# A nanobody on a PfpI-family protease: the interface, one step at a time

The target is an intracellular protease of the PfpI family, from Pseudomonadota; the chain shown may be one domain of it.

Target sequence: MQAFDRAGKPIAAVCHGPQLLAAAGVLKGRTCSAYPACAPEVRLSGGHYADIGIDQAHVDGNLVTAPAWPAHPQWLAKFAEVLQQQ

Starting nanobody, the first baseline: QVQLQESGGGLVQAGGSLRLSCATSTHLSSNSLMAWFRQAPGKEREFVAVLRWRDGRTDYANSVKNRFTISRDNAKNTVYLQMNSLKPEDTAVYYCAAFAILGEYILDIDDINWGQGTQVTVSS

The structures here are computed models, and every change in binding is likewise a prediction, not a measurement.

## The CDR3 loop

What is the expected effect of E104→D on binding? None to speak of: the prediction puts it level with the baseline, which stays as it was. E104 sits in the binder's CDR3 without steady contact to the target, and D104 only grazes the target's V14. Both side chains are acidic, so little changes in character either.

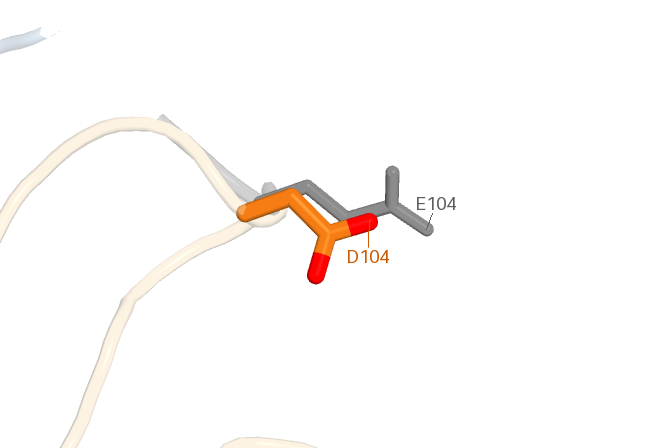
E104→D in close-up, with the old side chain in gray and the new one in orange; any target residues would be blue, but none is close enough to be drawn. Throughout, dashed lines are the polar contacts of just the one model drawn; only those that persist from model to model count as bonds in the text.

Is the E104→D + I109→E variant predicted to be the better binder? Yes, predicted better, and both mutations enter the baseline. In CDR3, I109 packs against the target's L83; E109 instead makes light contact with K9, P10, F79 and L83. D104 still touches nothing steadily, and alone it made no difference, so the gain probably comes from I109→E. A likely reason is that the acid suits the positive charge of K9.

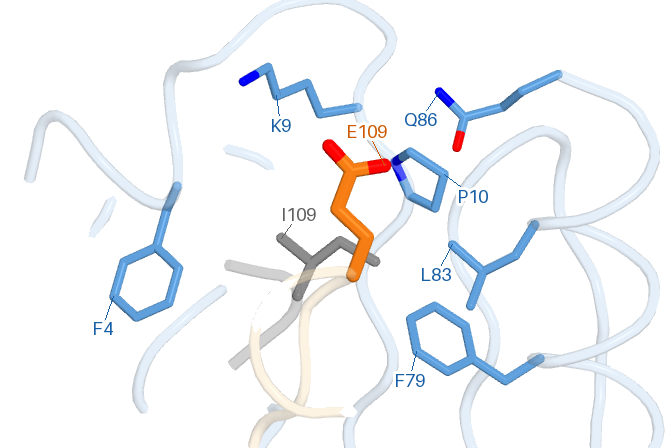
I109→E in close-up, with target residues F4, K9, P10, F79, L83 and Q86.

Does I106→H reduce how well the binder holds onto the target? Yes, the modelled hold is reduced, and the baseline keeps I106. That CDR3 isoleucine sits among the target's I11, A13, G17, L20 and L21. H106 keeps A13 and picks up M1, but loses the rest. The probable cause is polarity: histidine is a poor match for so greasy a pocket.

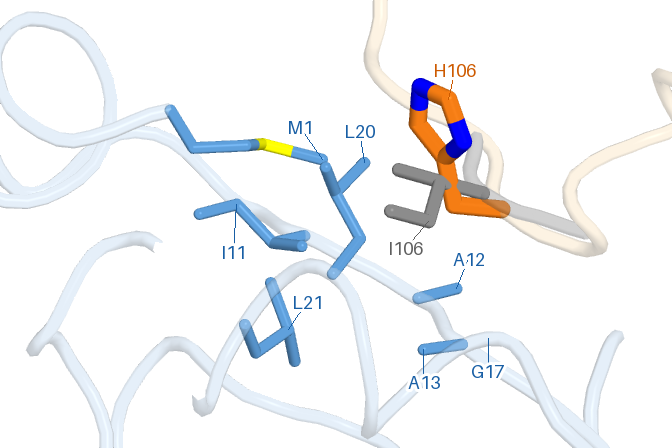
I106→H in close-up, with target residues M1, I11, A12, A13, G17, L20 and L21.

How would I112→V change the interaction with the target? It would strengthen it, according to the prediction, and V112 joins the baseline. Near the end of CDR3, the isoleucine rests on the target's F79 and L83, and the smaller valine rests on the same two. E109 also gains contact with P10, but the contacts at 112 itself don't explain the improvement.

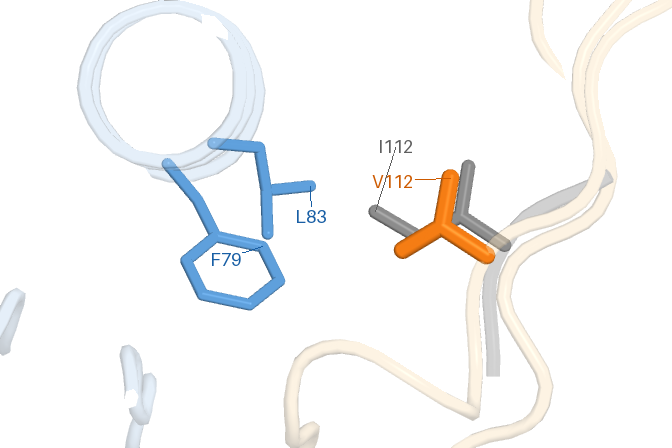
I112→V in close-up, with target residues F79 and L83.

## The CDR2 and CDR1 loops

Is the R57→S variant a poorer binder than the baseline? No, it is predicted to be a better one, and S57 is carried forward. R57, in CDR2, lies against the target's W69, while S57 touches nothing steadily. Its neighbor R52 now hydrogen-bonds through its side chain to the backbone of W69 and to H72, and packs against H72 as well. Perhaps removing a second bulky, positively charged side chain lets R52 settle. There is a cost: E109 loses its salt bridge with K9 and its contact with P10.

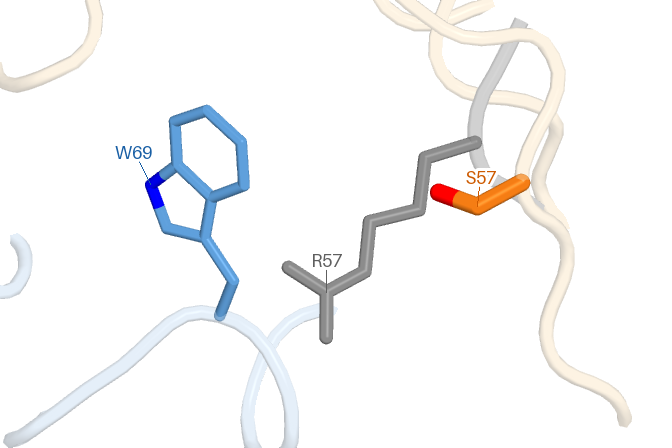
R57→S in close-up, with target residue W69.

What does S32→Y, in CDR1, do to binding? It is unfavorable: predicted binding suffers, and S32 stays. Neither side chain has steady contact with the target, so the damage appears elsewhere. R52 loses both hydrogen bonds, to the W69 backbone and to H72, along with its packing on H72; renewed contact between E109 and P10 doesn't make up for it. The much larger tyrosine may disturb R52 indirectly, though the contacts don't show how.

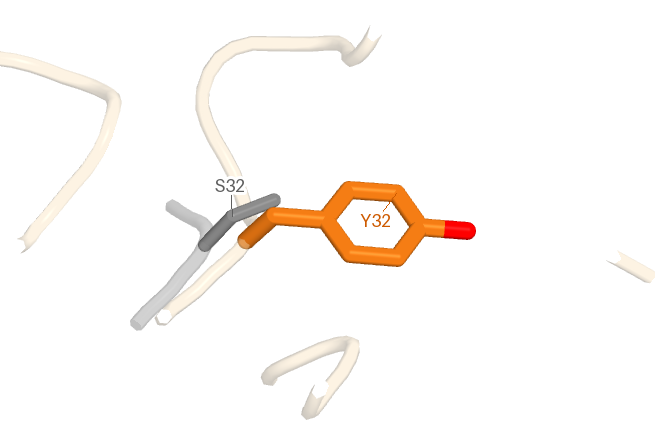
S32→Y in close-up; no target residue is close enough to be drawn.

What effect is expected from R54→V? None: it is predicted to bind about as well as the baseline, which keeps R54. This CDR2 position has no steady contact with the target as arginine or as valine. Trading a long, charged side chain for a small, greasy one therefore seems to matter little here.

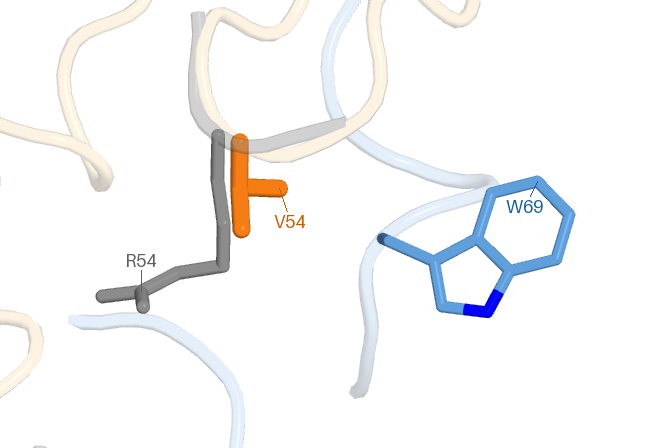
R54→V in close-up, with target residue W69.

## The CDR3 tip and its neighbors

Is the D108→K + E109→V variant the better binder? No, it is predicted to be far worse, and neither mutation is kept. In CDR3, K108 still packs on the target's F4, as D108 does. V109 trades light contact with K9, P10, F79 and L83 for packing on F4 and L83. Elsewhere, R52 loses its hydrogen bonds to W69 and H72, and I106 loses M1. The pair removes two negative charges and adds a positive one, which may suit the region around K9 badly, but the two mutations can't be told apart.

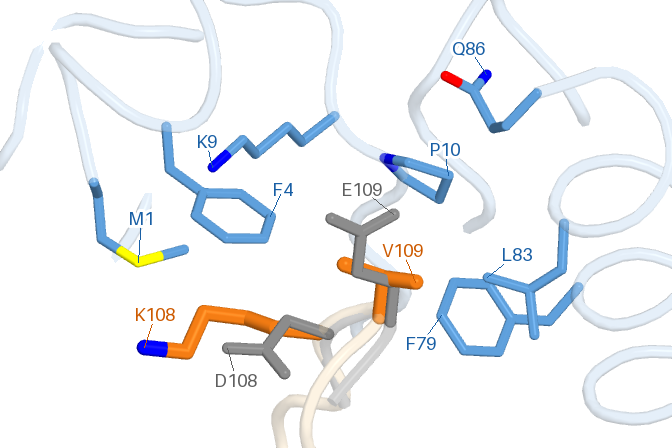
D108→K + E109→V in close-up, with target residues M1, F4, K9, P10, F79, L83 and Q86.

Does L33→Y loosen the binder's hold? Yes, by a wide margin in the prediction, so L33 remains. This CDR1 leucine packs on the target's H72 and L76. Y33 gains a hydrogen bond to H72 and still packs there, but it gives up L76, and R52 loses its bonds to W69 and H72. The bulkier, more polar ring probably fits less well beside L76, and one new hydrogen bond doesn't compensate.

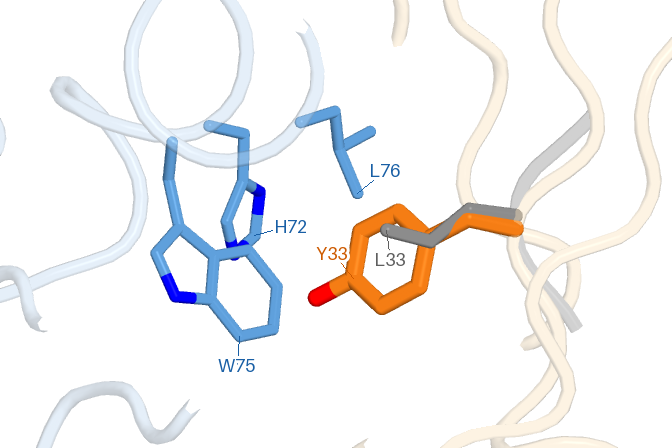
L33→Y in close-up, with target residues H72, W75 and L76.

How would L107→G change the interaction? It would weaken it severely, by prediction, and L107 stays. In the middle of CDR3, L107 pairs backbone to backbone with the target's A12 while its side chain covers A12, W75 and F79. G107 keeps the backbone bond and loses all that packing. Y105 also loses its backbone bond with V14 and its contacts with C15 and H16. The likely reason is simple: glycine has no side chain to fill the greasy space.

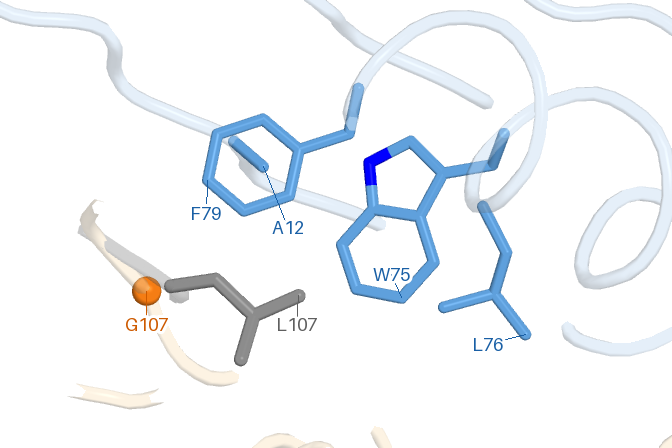
L107→G in close-up, with target residues A12, W75, L76 and F79.

Is the D59→P + F99→Y variant a poorer binder than the baseline? Yes, a far poorer one in the prediction, and both residues revert. P59, in CDR2, still packs on the target's P73. Y99, in CDR3, still packs on L76 and even adds a hydrogen bond to its backbone. The visible loss is at R52, which drops its bonds to W69 and H72. The local contacts don't explain so large a fall, nor which mutation causes it.

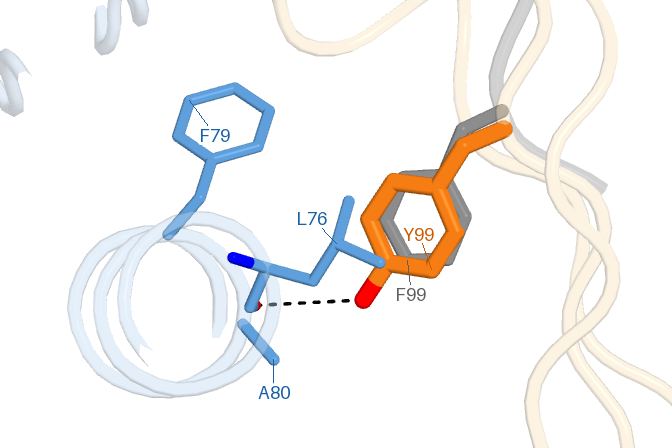
F99→Y, from the D59→P + F99→Y variant, in close-up with target residues L76, F79 and A80.

What is the effect of L33→I + E109→K? Strongly unfavorable: predicted binding falls far below the baseline, which is unchanged. I33 keeps H72 but loses L76, and K109 barely reaches L83. The whole pose shifts, with F37 and V50 of the binder also leaving L76. Placing a positive K109 near the target's positive K9 is a plausible culprit, but the pair can't be separated.

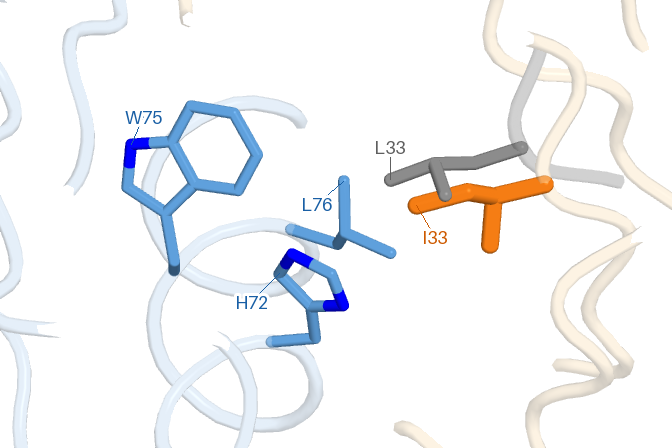
L33→I, from the L33→I + E109→K variant, in close-up with target residues H72, W75 and L76.

## CDR3 beside W75 and V14

What should I101→L + L102→R do to binding? It is expected to enhance it, and both mutations join the baseline. L101 packs on the target's W75 just as I101 does, and position 102 has no steady contact before or after. I106 even loses its touch on M1. The contacts leave this gain unexplained, and the credit can't be divided.

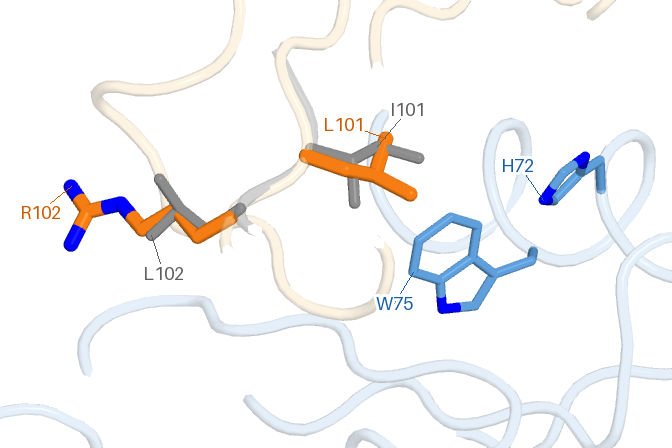
I101→L + L102→R in close-up, with target residues H72 and W75.

Is the Y105→D variant predicted to bind better? No, it comes out comparable, so Y105 stays. The CDR3 tyrosine packs on the target's V14, C15, H16 and G17, while D105 keeps only G17. Both hold the backbone-to-backbone hydrogen bond with V14. That shared bond may be what counts here, more than the aromatic ring.

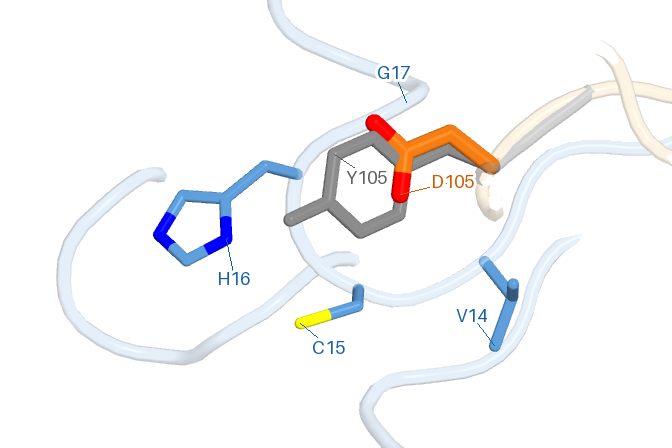
Y105→D in close-up, with target residues V14, C15, H16 and G17.

## R52, E109 and L107

Does R52→N reduce the hold on the target? Yes, the predicted hold is weaker, and R52 is retained. From CDR2, R52 hydrogen-bonds to the W69 backbone and to H72 and packs on both residues. N52 has no steady contact at all. Asparagine is probably too short to reach what the long arginine reaches.

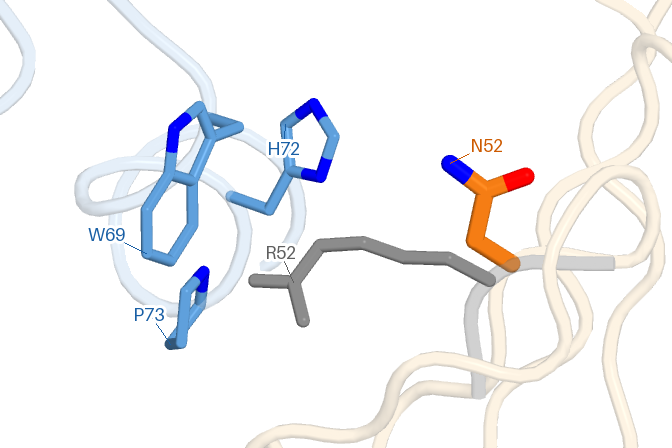
R52→N in close-up, with target residues W69, H72 and P73.

How would E109→F alter the interaction? It would weaken it greatly, by prediction, and E109 stays. F109 packs on the target's K9 and P10 but leaves F79 and L83, and R52 loses its bond to the W69 backbone. The aromatic ring gains contact yet brings no negative charge to K9, which may be why it falls short.

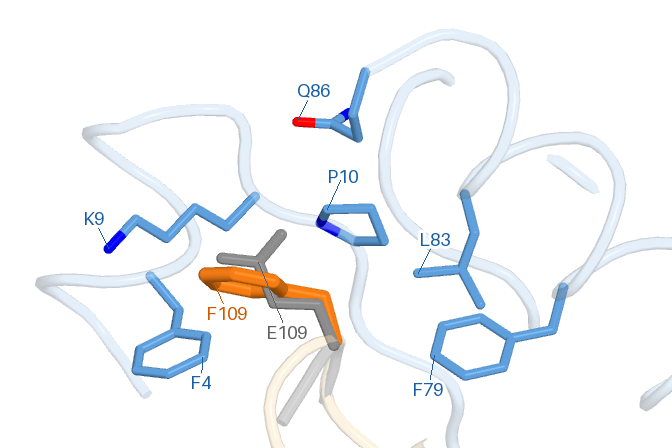
E109→F in close-up, with target residues F4, K9, P10, F79, L83 and Q86.

Is the L107→I variant a poorer binder than the baseline? Yes, predicted poorer, so L107 stays. I107 keeps the backbone bond with A12 and the packing on W75 and F79, but loses its packing on A12. R52 again loses its bonds to W69 and H72, despite small gains at F47 and E109. Leucine and isoleucine match in size and greasiness, so the difference presumably lies in shape.

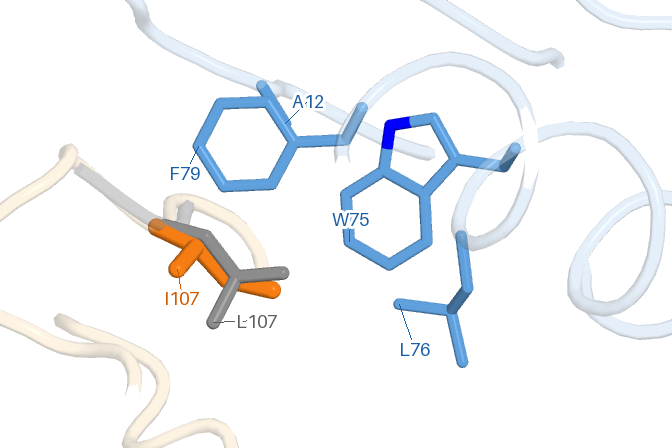
L107→I in close-up, with target residues A12, W75, L76 and F79.

The best design therefore carries E104→D, I109→E, I112→V, R57→S, I101→L and L102→R, and is predicted to bind far better than the starting nanobody.

Best design: QVQLQESGGGLVQAGGSLRLSCATSTHLSSNSLMAWFRQAPGKEREFVAVLRWRDGSTDYANSVKNRFTISRDNAKNTVYLQMNSLKPEDTAVYYCAAFALRGDYILDEDDVNWGQGTQVTVSS

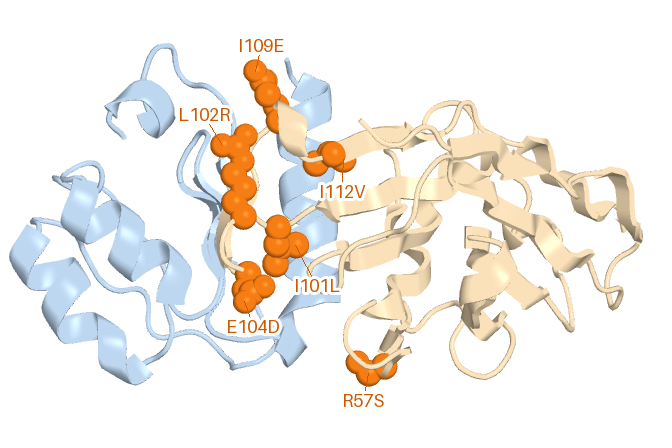
The whole final complex, with the target pale blue, the binder pale orange, and the side chains that differ from the start shown as orange spheres.

## What this target wants from a binder

The predictions favor a greasy CDR3 core. L107 should stay leucine over A12, W75 and F79, since both glycine and isoleucine do worse. I106 should stay greasy in its pocket, where histidine fails. At 112, valine is preferred to isoleucine on F79 and L83.

Around that core, charge and reach matter. Position 109 favors an acid near K9: phenylalanine alone is far worse, and valine and lysine fail too, though each came with a partner. R52 is worth protecting for its bonds to W69 and H72, which S57 accompanies and Y32 disrupts. L33 suits the patch by H72 and L76; tyrosine is far worse there, while isoleucine was tried only alongside E109→K.

Other positions are more forgiving or less clear. R54 tolerates valine, and Y105 tolerates aspartate while its backbone bond to V14 holds. The pair at 101 and 102 helps for no visible reason, and the pair at 59 and 99 hurts without showing which is to blame. Overall, the predictions advise against polar groups in the greasy pocket, positive charge near K9, and bulk that unsettles R52.